Designing a nanobody against the cytochrome bc1 Rieske subunit

The target is the Rieske iron-sulfur subunit of the cytochrome bc1 complex from Nocardiopsaceae.

Target sequence: MSRRRLLGTAGAAAAVTAVSACGEPPSPQEVRRGHVVGQTTDVPEGGGKVFSHSKLVVTQPEEGEYKAFSAACTHGGCTVQEVDGEVIRCLCHGSEFDMVSGEPLAGPAKEPLAPFTVTIDGTDIILD

Starting nanobody, numbered sequentially along the chain: ELQLVESGGGLVQAGGSLTVSCAASGDISNIRSMGWSRQAPGKERELVAEITRRDRTRYADTVKGRFTISRDNAKNTLYLQMNSLKPEDTAMYYCAALQRLTPYKAKKHWGQGTQVTVSG

Structure prediction before any mutation:
């Protein structure tokens, strides 16, 4: 009952989102608020970590500052594989995105990664 | 504006060595990383090697142990030493730099490229 959280605390058409989860992994937009994406101990400072289960990439551009993006590469839909050199990389065709803004930097992708916000609770990274 | 100019490409025999260079000029502020990428005919451009402002290096698996990236900050020059060259290393080699223009915006700059051809 309490975990139902009325979906209305998000104030949205939550019933529609439940249907979209059938038959495919959820997009980050379909993940419930309060979902634990992963742990801060897995996200290097000046770098990032791809959390494939949540289909999110979380970066830490400065100590204690976290950014989150969809891990779905905007060219062809591959999941991005790594964060190195302040760059989120999709190795399928060499697309690269800024770890701070999600903007495309190189390769065939032309659109930024969709941004998300997270809250840190202890070491938990929580999707807002 | 940041400008990158590569040099040192050429024809080299298989098993040989070559160094390519990349001179950075103009607005060289806030460069976060520099690197080399290559593109062979009919193939996608691929990252070869990268060095960050904290001197962390990264190499493509296909070149590990054979190629070495380095830089000379006094000359604003990036180097790629290529040893044990193979015909499959034949490509146009591009210098790239990631520059942070504002706290929220970065740009990847590219040189014009230098051709490396490995015969044999």
């Amino acid at each position: 009952m309490s975990r139902r959280r009325l979906l209305g605390t998000a104030g949205a058409a939550a019933a529609v989102t439940a249907v979209s989860a059938c038959g495919e992994p959820p997009s980050p937009q379909e993940v419930r608020r309060g979902h634990v994406v992963g742990q801060t101990t897995d996200v290097p400072e000046g770098g990032g970590k791809v959390f494939s289960h949540s289909k999110l990439v979380v970066t830490q551009p400065e100590e204690g500052e976290y950014k989150a993006f969809s891990a779905a590469c905007t060219h062809g839909g591959c999941t991005v594989q790594e964060v190195d050199g302040e760059v989120i990389r999709c190795l399928c065709h060499g697309s690269e995105f800024d770890m701070v803004s999600g903007e495309p930097l190189a390769g065939p992708a032309k659109e930024p990664l969709a941004p998300f916000t997270v809250t840190i609770d202890g070491t938990d990274i929580i999707l807002d | 504006e940041l400008q990158l100019v590569e040099s040192g490409g050429g024809l080299v025999q298989a098993g040989g060595s070559l160094t390519v260079s990349c001179a950075a000029s103009g607005d060289i502020s806030n460069i976060r990383s520099m690197g080399w990428s290559r593109q062979a005919p009919g193939k996608e451009r691929e990252l070869v090697a990268e060095i960050t402002r904290r001197d962390r290096t990264r190499y493509a698996d296909t070149v590990k142990g054979r190629f070495t990236i380095s830089r000379d900050n006094a000359k604003n020059t990036l180097y790629l030493q290529m040893n044990s060259l193979k015909p499959e290393d034949t490509a146009m080699y591009y210098c790239a730099a990631l520059q942070r223009l504002t706290p929220y915006k970065a740009k990847k700059h590219w040189g014009q490229g230098t051709q490396v051809t490995v015969s044999g």

All structures and changes in binding here come from prediction, not measurement.

1. E50L replaces a CDR2 glutamate that forms a salt bridge with target R89. Would this mutant outcompete the starting nanobody? No, it is predicted to lose badly, so the start remains the working design. No reliable binding pose emerges, perhaps because leucine cannot pair with the arginine's charge.

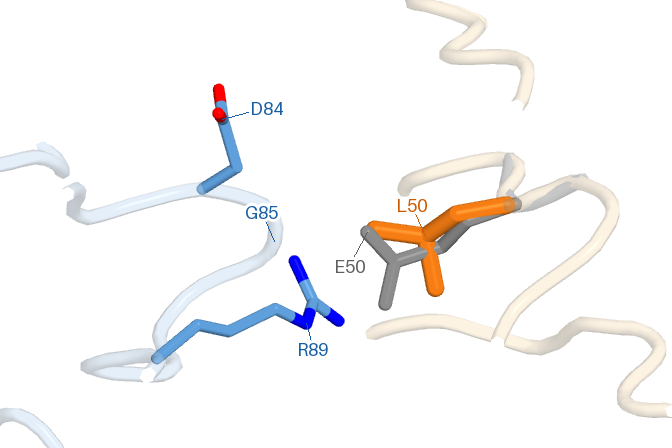
E50L overlaid on the earlier pose, with the old side chain gray, the new one orange and target D84, G85 and R89 blue. Throughout, dashed lines are the polar contacts of just the one model drawn; the discussion ignores those that don't recur across predictions.

2. R53H+L98W changes a CDR2 arginine paired with target E86 and a CDR3 leucine resting against target L105. True or false: would this mutant outperform the working design? False, it is expected to bind far worse. Its placement is uncertain, and either the missing charge or the added bulk could be responsible.

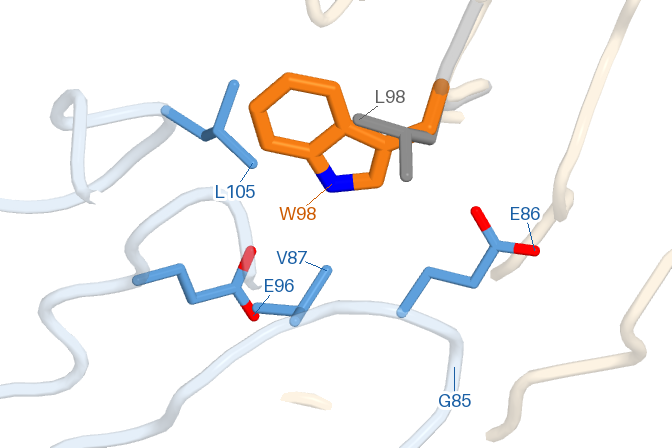
L98W overlaid on the earlier pose, near target E86, V87 and L105.

3. S33Q lengthens a CDR1 residue that only grazes target G85. Is the swap expected to raise or lower affinity? It is expected to raise it greatly, and this becomes the working design. Q33 lies against target G85 and hydrogen-bonds to the backbone of D84 and E86, suggesting that glutamine reaches groups serine cannot.

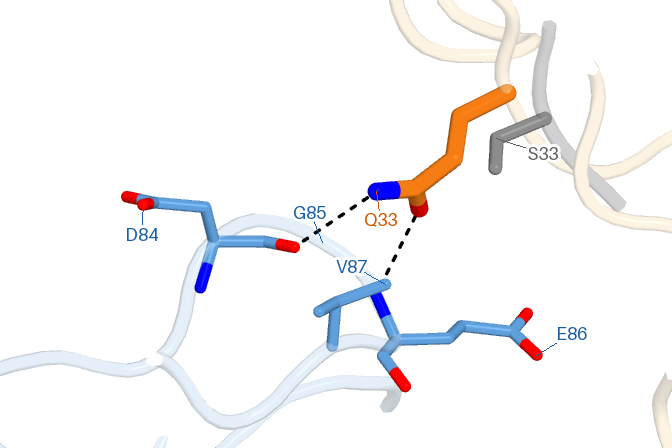
S33Q beside target D84, G85 and E86.

4. R32K+Y104D alters a CDR1 arginine salt-bridged to target E86 and a CDR3 tyrosine touching target V100. Would the mutant beat the working design to the target? Yes, it is predicted to bind better, and both swaps are kept. K32 still touches target E86 without the bridge, D104 brushes target D98, V100 and S101, and binder framework residue L47 now meets target R89. That new packing may help, but neither swap can be credited alone.

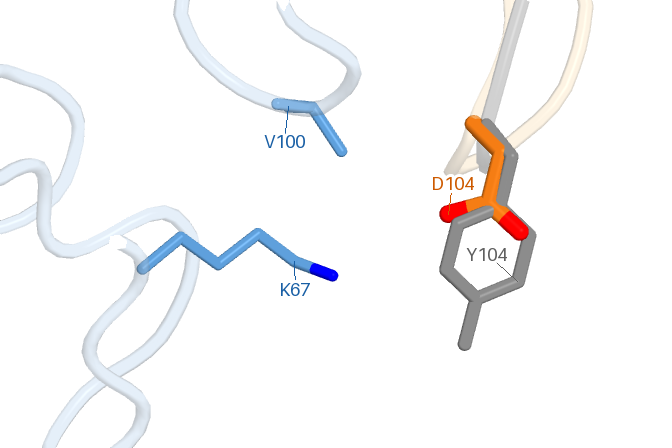
Y104D with target K67 and V100.

5. A106W enlarges a CDR3 alanine in light contact with target D98 and L105. Is it true that this mutant would bind better? No, modelled binding is far worse. No convincing pose is found, possibly because there is too little room for tryptophan.

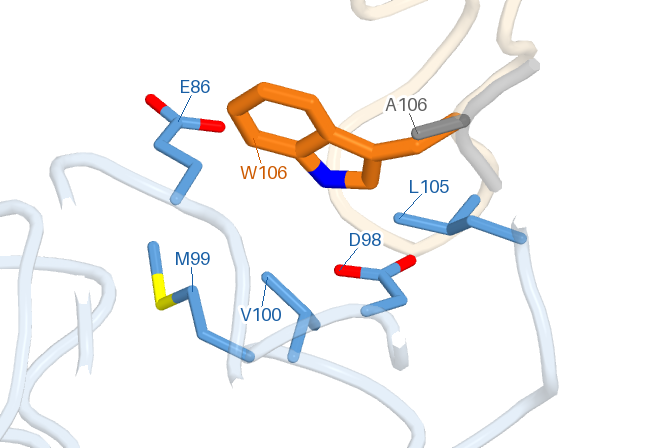
A106W superimposed on the earlier pose, near target D98, V100 and L105.

6. Q33N+L98D changes the glutamine bonded to the target backbone and the leucine now lying against target E86 and L105. Should affinity rise or fall? It is expected to fall steeply, with no dependable pose. Asparagine may be too short for the backbone bonds, while aspartate would replace hydrophobic packing with negative charge beside an acidic residue.

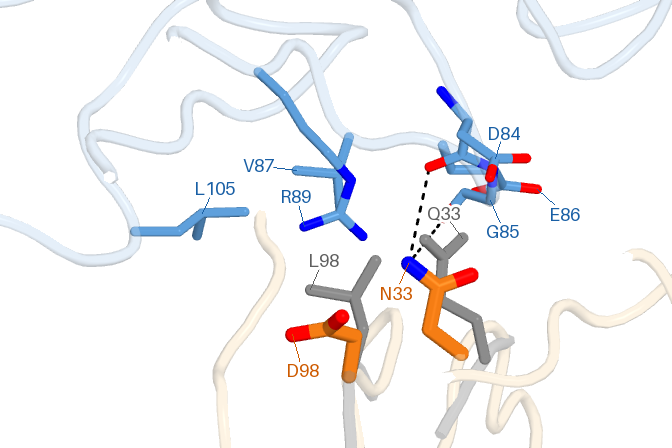
Q33N+L98D with target D84, E86 and L105.

7. K32R+Q33S restores the original CDR1, replacing the lysine against target E86 and the glutamine gripping the nearby backbone. Would it outcompete the working design? No, it is predicted to lose heavily. R32 regains its bridge to target E86, but S33 bonds only to the backbone of target G85, and binder L47 leaves target R89. The recovered bridge apparently cannot offset the losses.

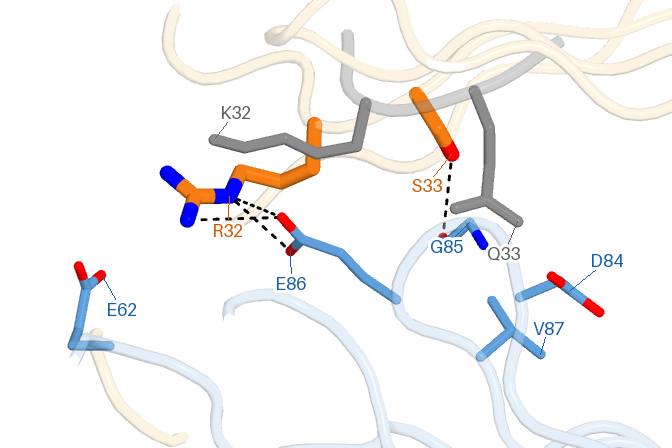
K32R+Q33S beside target D84, G85 and E86.

8. Q33I+R56K+T57I+D104E changes the backbone-binding glutamine, R56 grazing target G85, T57 with no steady partner, and D104 brushing target D98, V100 and S101. True or false: would binding improve? False, it is computed to be much weaker. K56 gains a bridge to target D84, but I33 meets target G85 without hydrogen bonds, and binder L47 and L98 lose contact with target R89 and E86, respectively. Losing glutamine's amide is a plausible cause, though not an isolated one.

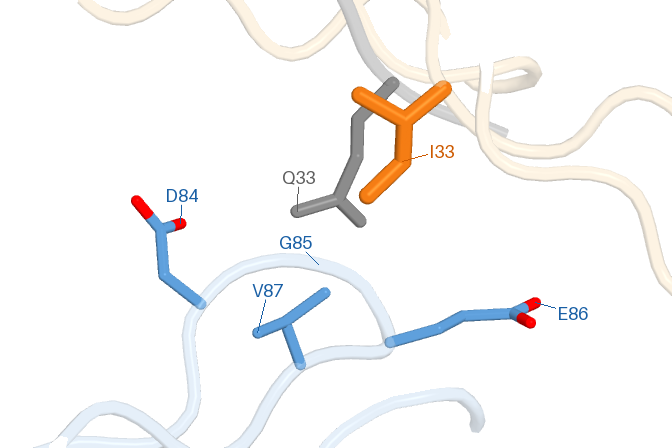
Q33I beside target D84, G85 and E86.

9. Q33H+E50Y puts rings in place of that glutamine and the glutamate paired with target R89. Is this expected to enhance or reduce affinity? A large reduction is expected. H33 bonds to the backbone of target G85, while Y50 hydrogen-bonds to target D84 and leans on D84 and R89. These contacts probably cannot replace glutamine's bonds and two lost bridges, from binder E50 to target R89 and binder R58 to target D84.

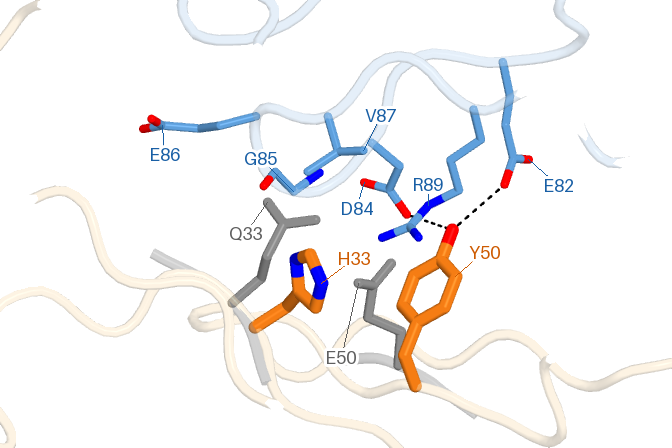
Q33H+E50Y with target D84, G85 and R89.

10. R100E reverses the charge of a CDR3 arginine that bridges target E86 and D98 and rests on V100. Would the mutant win against the working design? No, it is predicted to fall far behind. It has no reliable pose, most likely because glutamate repels the two carboxylates that arginine attracts.

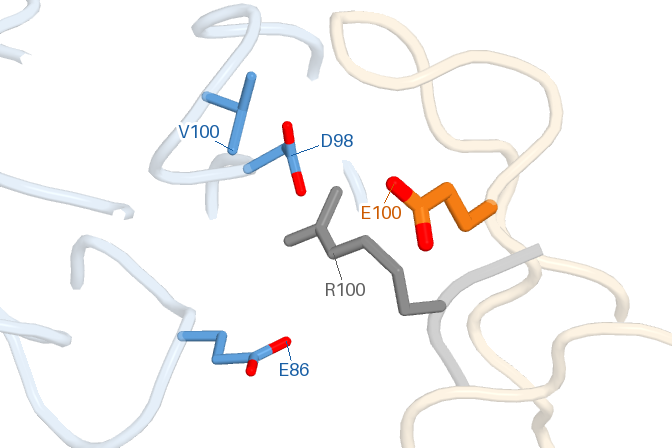
R100E with target E86, D98 and V100.

11. R58F removes a CDR2 arginine that bridges target E82 and D84 but sits near the target's positive R89. True or false: would this outperform the working design? False, the two roughly tie in prediction, and R58 stays. F58 settles against target D84 and G85, so packing and relief from repulsion may balance the lost bridges.

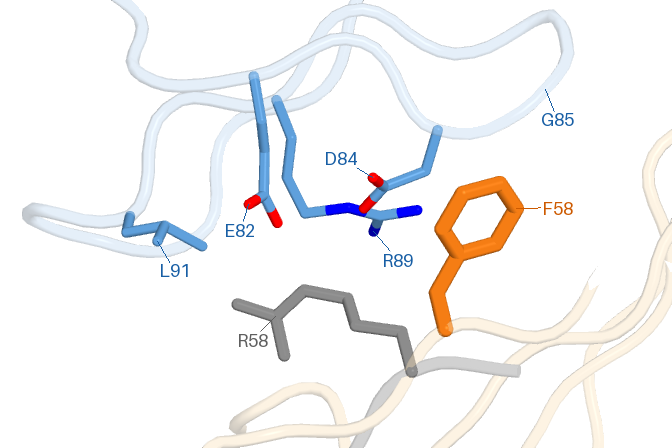
R58F with target E82, D84, G85 and R89.

12. R53N+R54K+R58K+D104E changes two CDR2 arginines currently without steady contacts, the arginine bridging target E82 and D84, and the aspartate skimming target D98, V100 and S101. Is affinity expected to go up or down? It is expected to go up, and all four swaps join the working design. N53, K54 and E104 gain no contacts. K58 keeps both bridges, presses against target D84 and no longer crowds target R89. Reduced repulsion may contribute, although the swaps' effects cannot be separated.

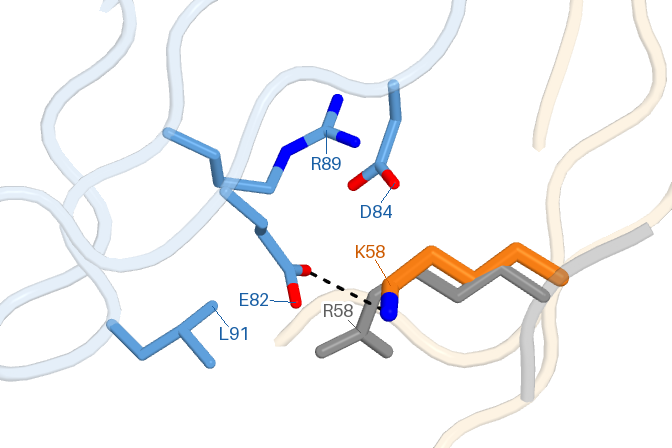
R58K with target E82, D84 and R89.

13. L98Y+K108R enlarges the leucine against target E86 and L105 and a CDR3 lysine paired with target E96. Would it outcompete the working design? No, it is predicted to lose by a wide margin. Y98 adds packing with target V87 and a hydrogen bond to target D98, while R108 keeps the bridge and shifts its packing from target E96 to L105. These contacts do not explain the loss.

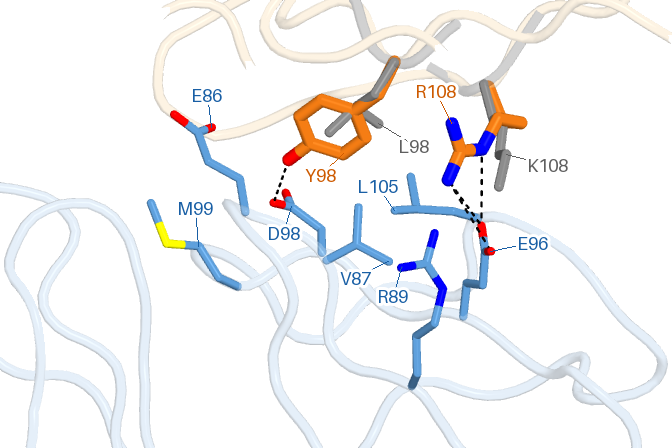
L98Y+K108R with target V87, E96, D98 and L105.

14. K58D+R100T+K105S+K107N removes the bridges to target E82, D84, E86 and D98, along with two lysines that lightly touch target D98 and L105. Is it true that this mutant would come out ahead? No, predicted binding is far poorer, and its placement is unresolved. Stripping positive charge probably weakens attraction to this acidic surface.

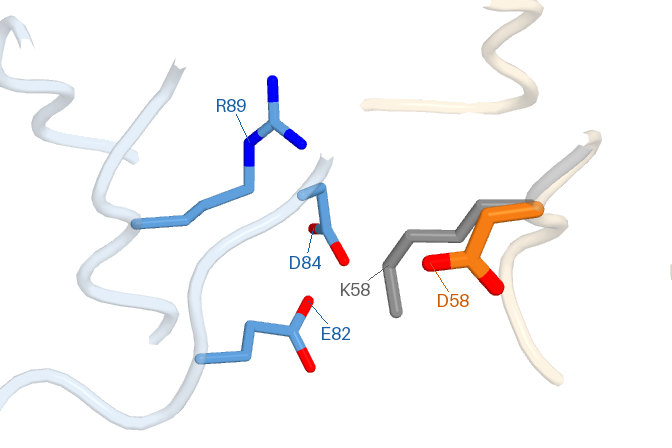
K58D overlaid on the earlier pose, near target E82, D84 and R89.

15. Q33S+E104T shortens the glutamine bonded to target D84 and E86 and the glutamate grazing target D98, V100 and S101. Should this strengthen or weaken binding? It is expected to weaken it sharply. T104 keeps the same faint contacts, whereas S33 merely brushes target G85, pointing to the lost backbone bonds as the likelier cause.

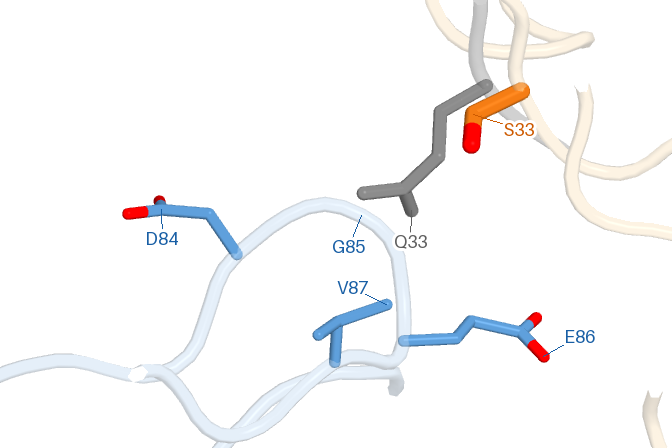
Q33S beside target D84, G85 and E86.

16. Q33N+E50D+L98W+K105N alters the backbone-binding glutamine, the partner of target R89, the leucine against target E86 and L105, and a lysine skimming target D98. Would this mutant displace the working design from the target? No, it is predicted to bind far worse, with no trustworthy pose. Shorter reach at binder positions 33 and 50 and extra bulk at 98 could each contribute.

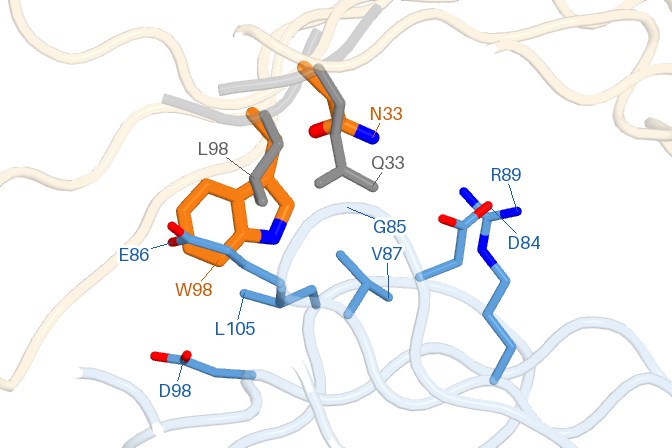
Q33N+L98W with target D84, E86 and L105.

The best design is mutant 12, which carries R32K+S33Q+R53N+R54K+R58K+Y104E relative to the start. It is predicted to bind far better than the starting nanobody, with a confidently modelled interface.

Final sequence: ELQLVESGGGLVQAGGSLTVSCAASGDISNIKQMGWSRQAPGKERELVAEITNKDRTKYADTVKGRFTISRDNAKNTLYLQMNSLKPEDTAMYYCAALQRLTPEKAKKHWGQGTQVTVSG

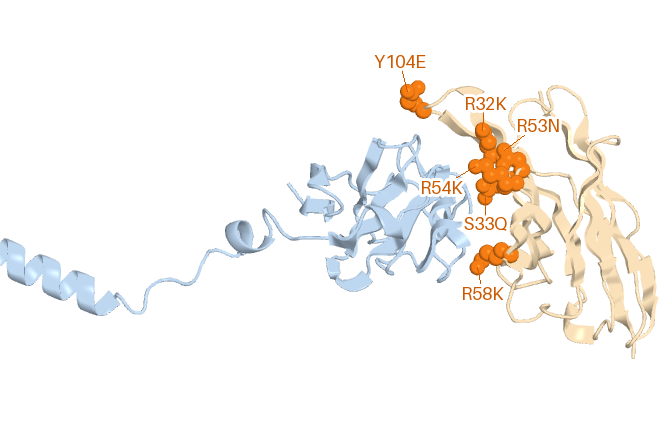
The final complex, with the target pale blue, the binder pale orange and side chains that differ from the start as orange spheres.

The predictions favor a binder that meets this largely acidic site with well-placed positive charges: R100 for target E86 and D98, K108 for target E96, and K58 for target E82 and D84, although position 58 also tolerates phenylalanine. The target's R89 calls for the opposite charge, supplied by binder E50. The clearest single gain is glutamine at binder position 33, which reaches the backbone of target D84 and E86. Binder K32, L47 and L98 provide packing, and position 104 accepts either acidic residue.

The predictions argue against leucine at binder position 50, charge reversal at 100 and tryptophan at 106. Every mutant that replaces Q33 or L98 also fares far worse, though always with other swaps present. Extra contacts alone do not ensure better predicted binding.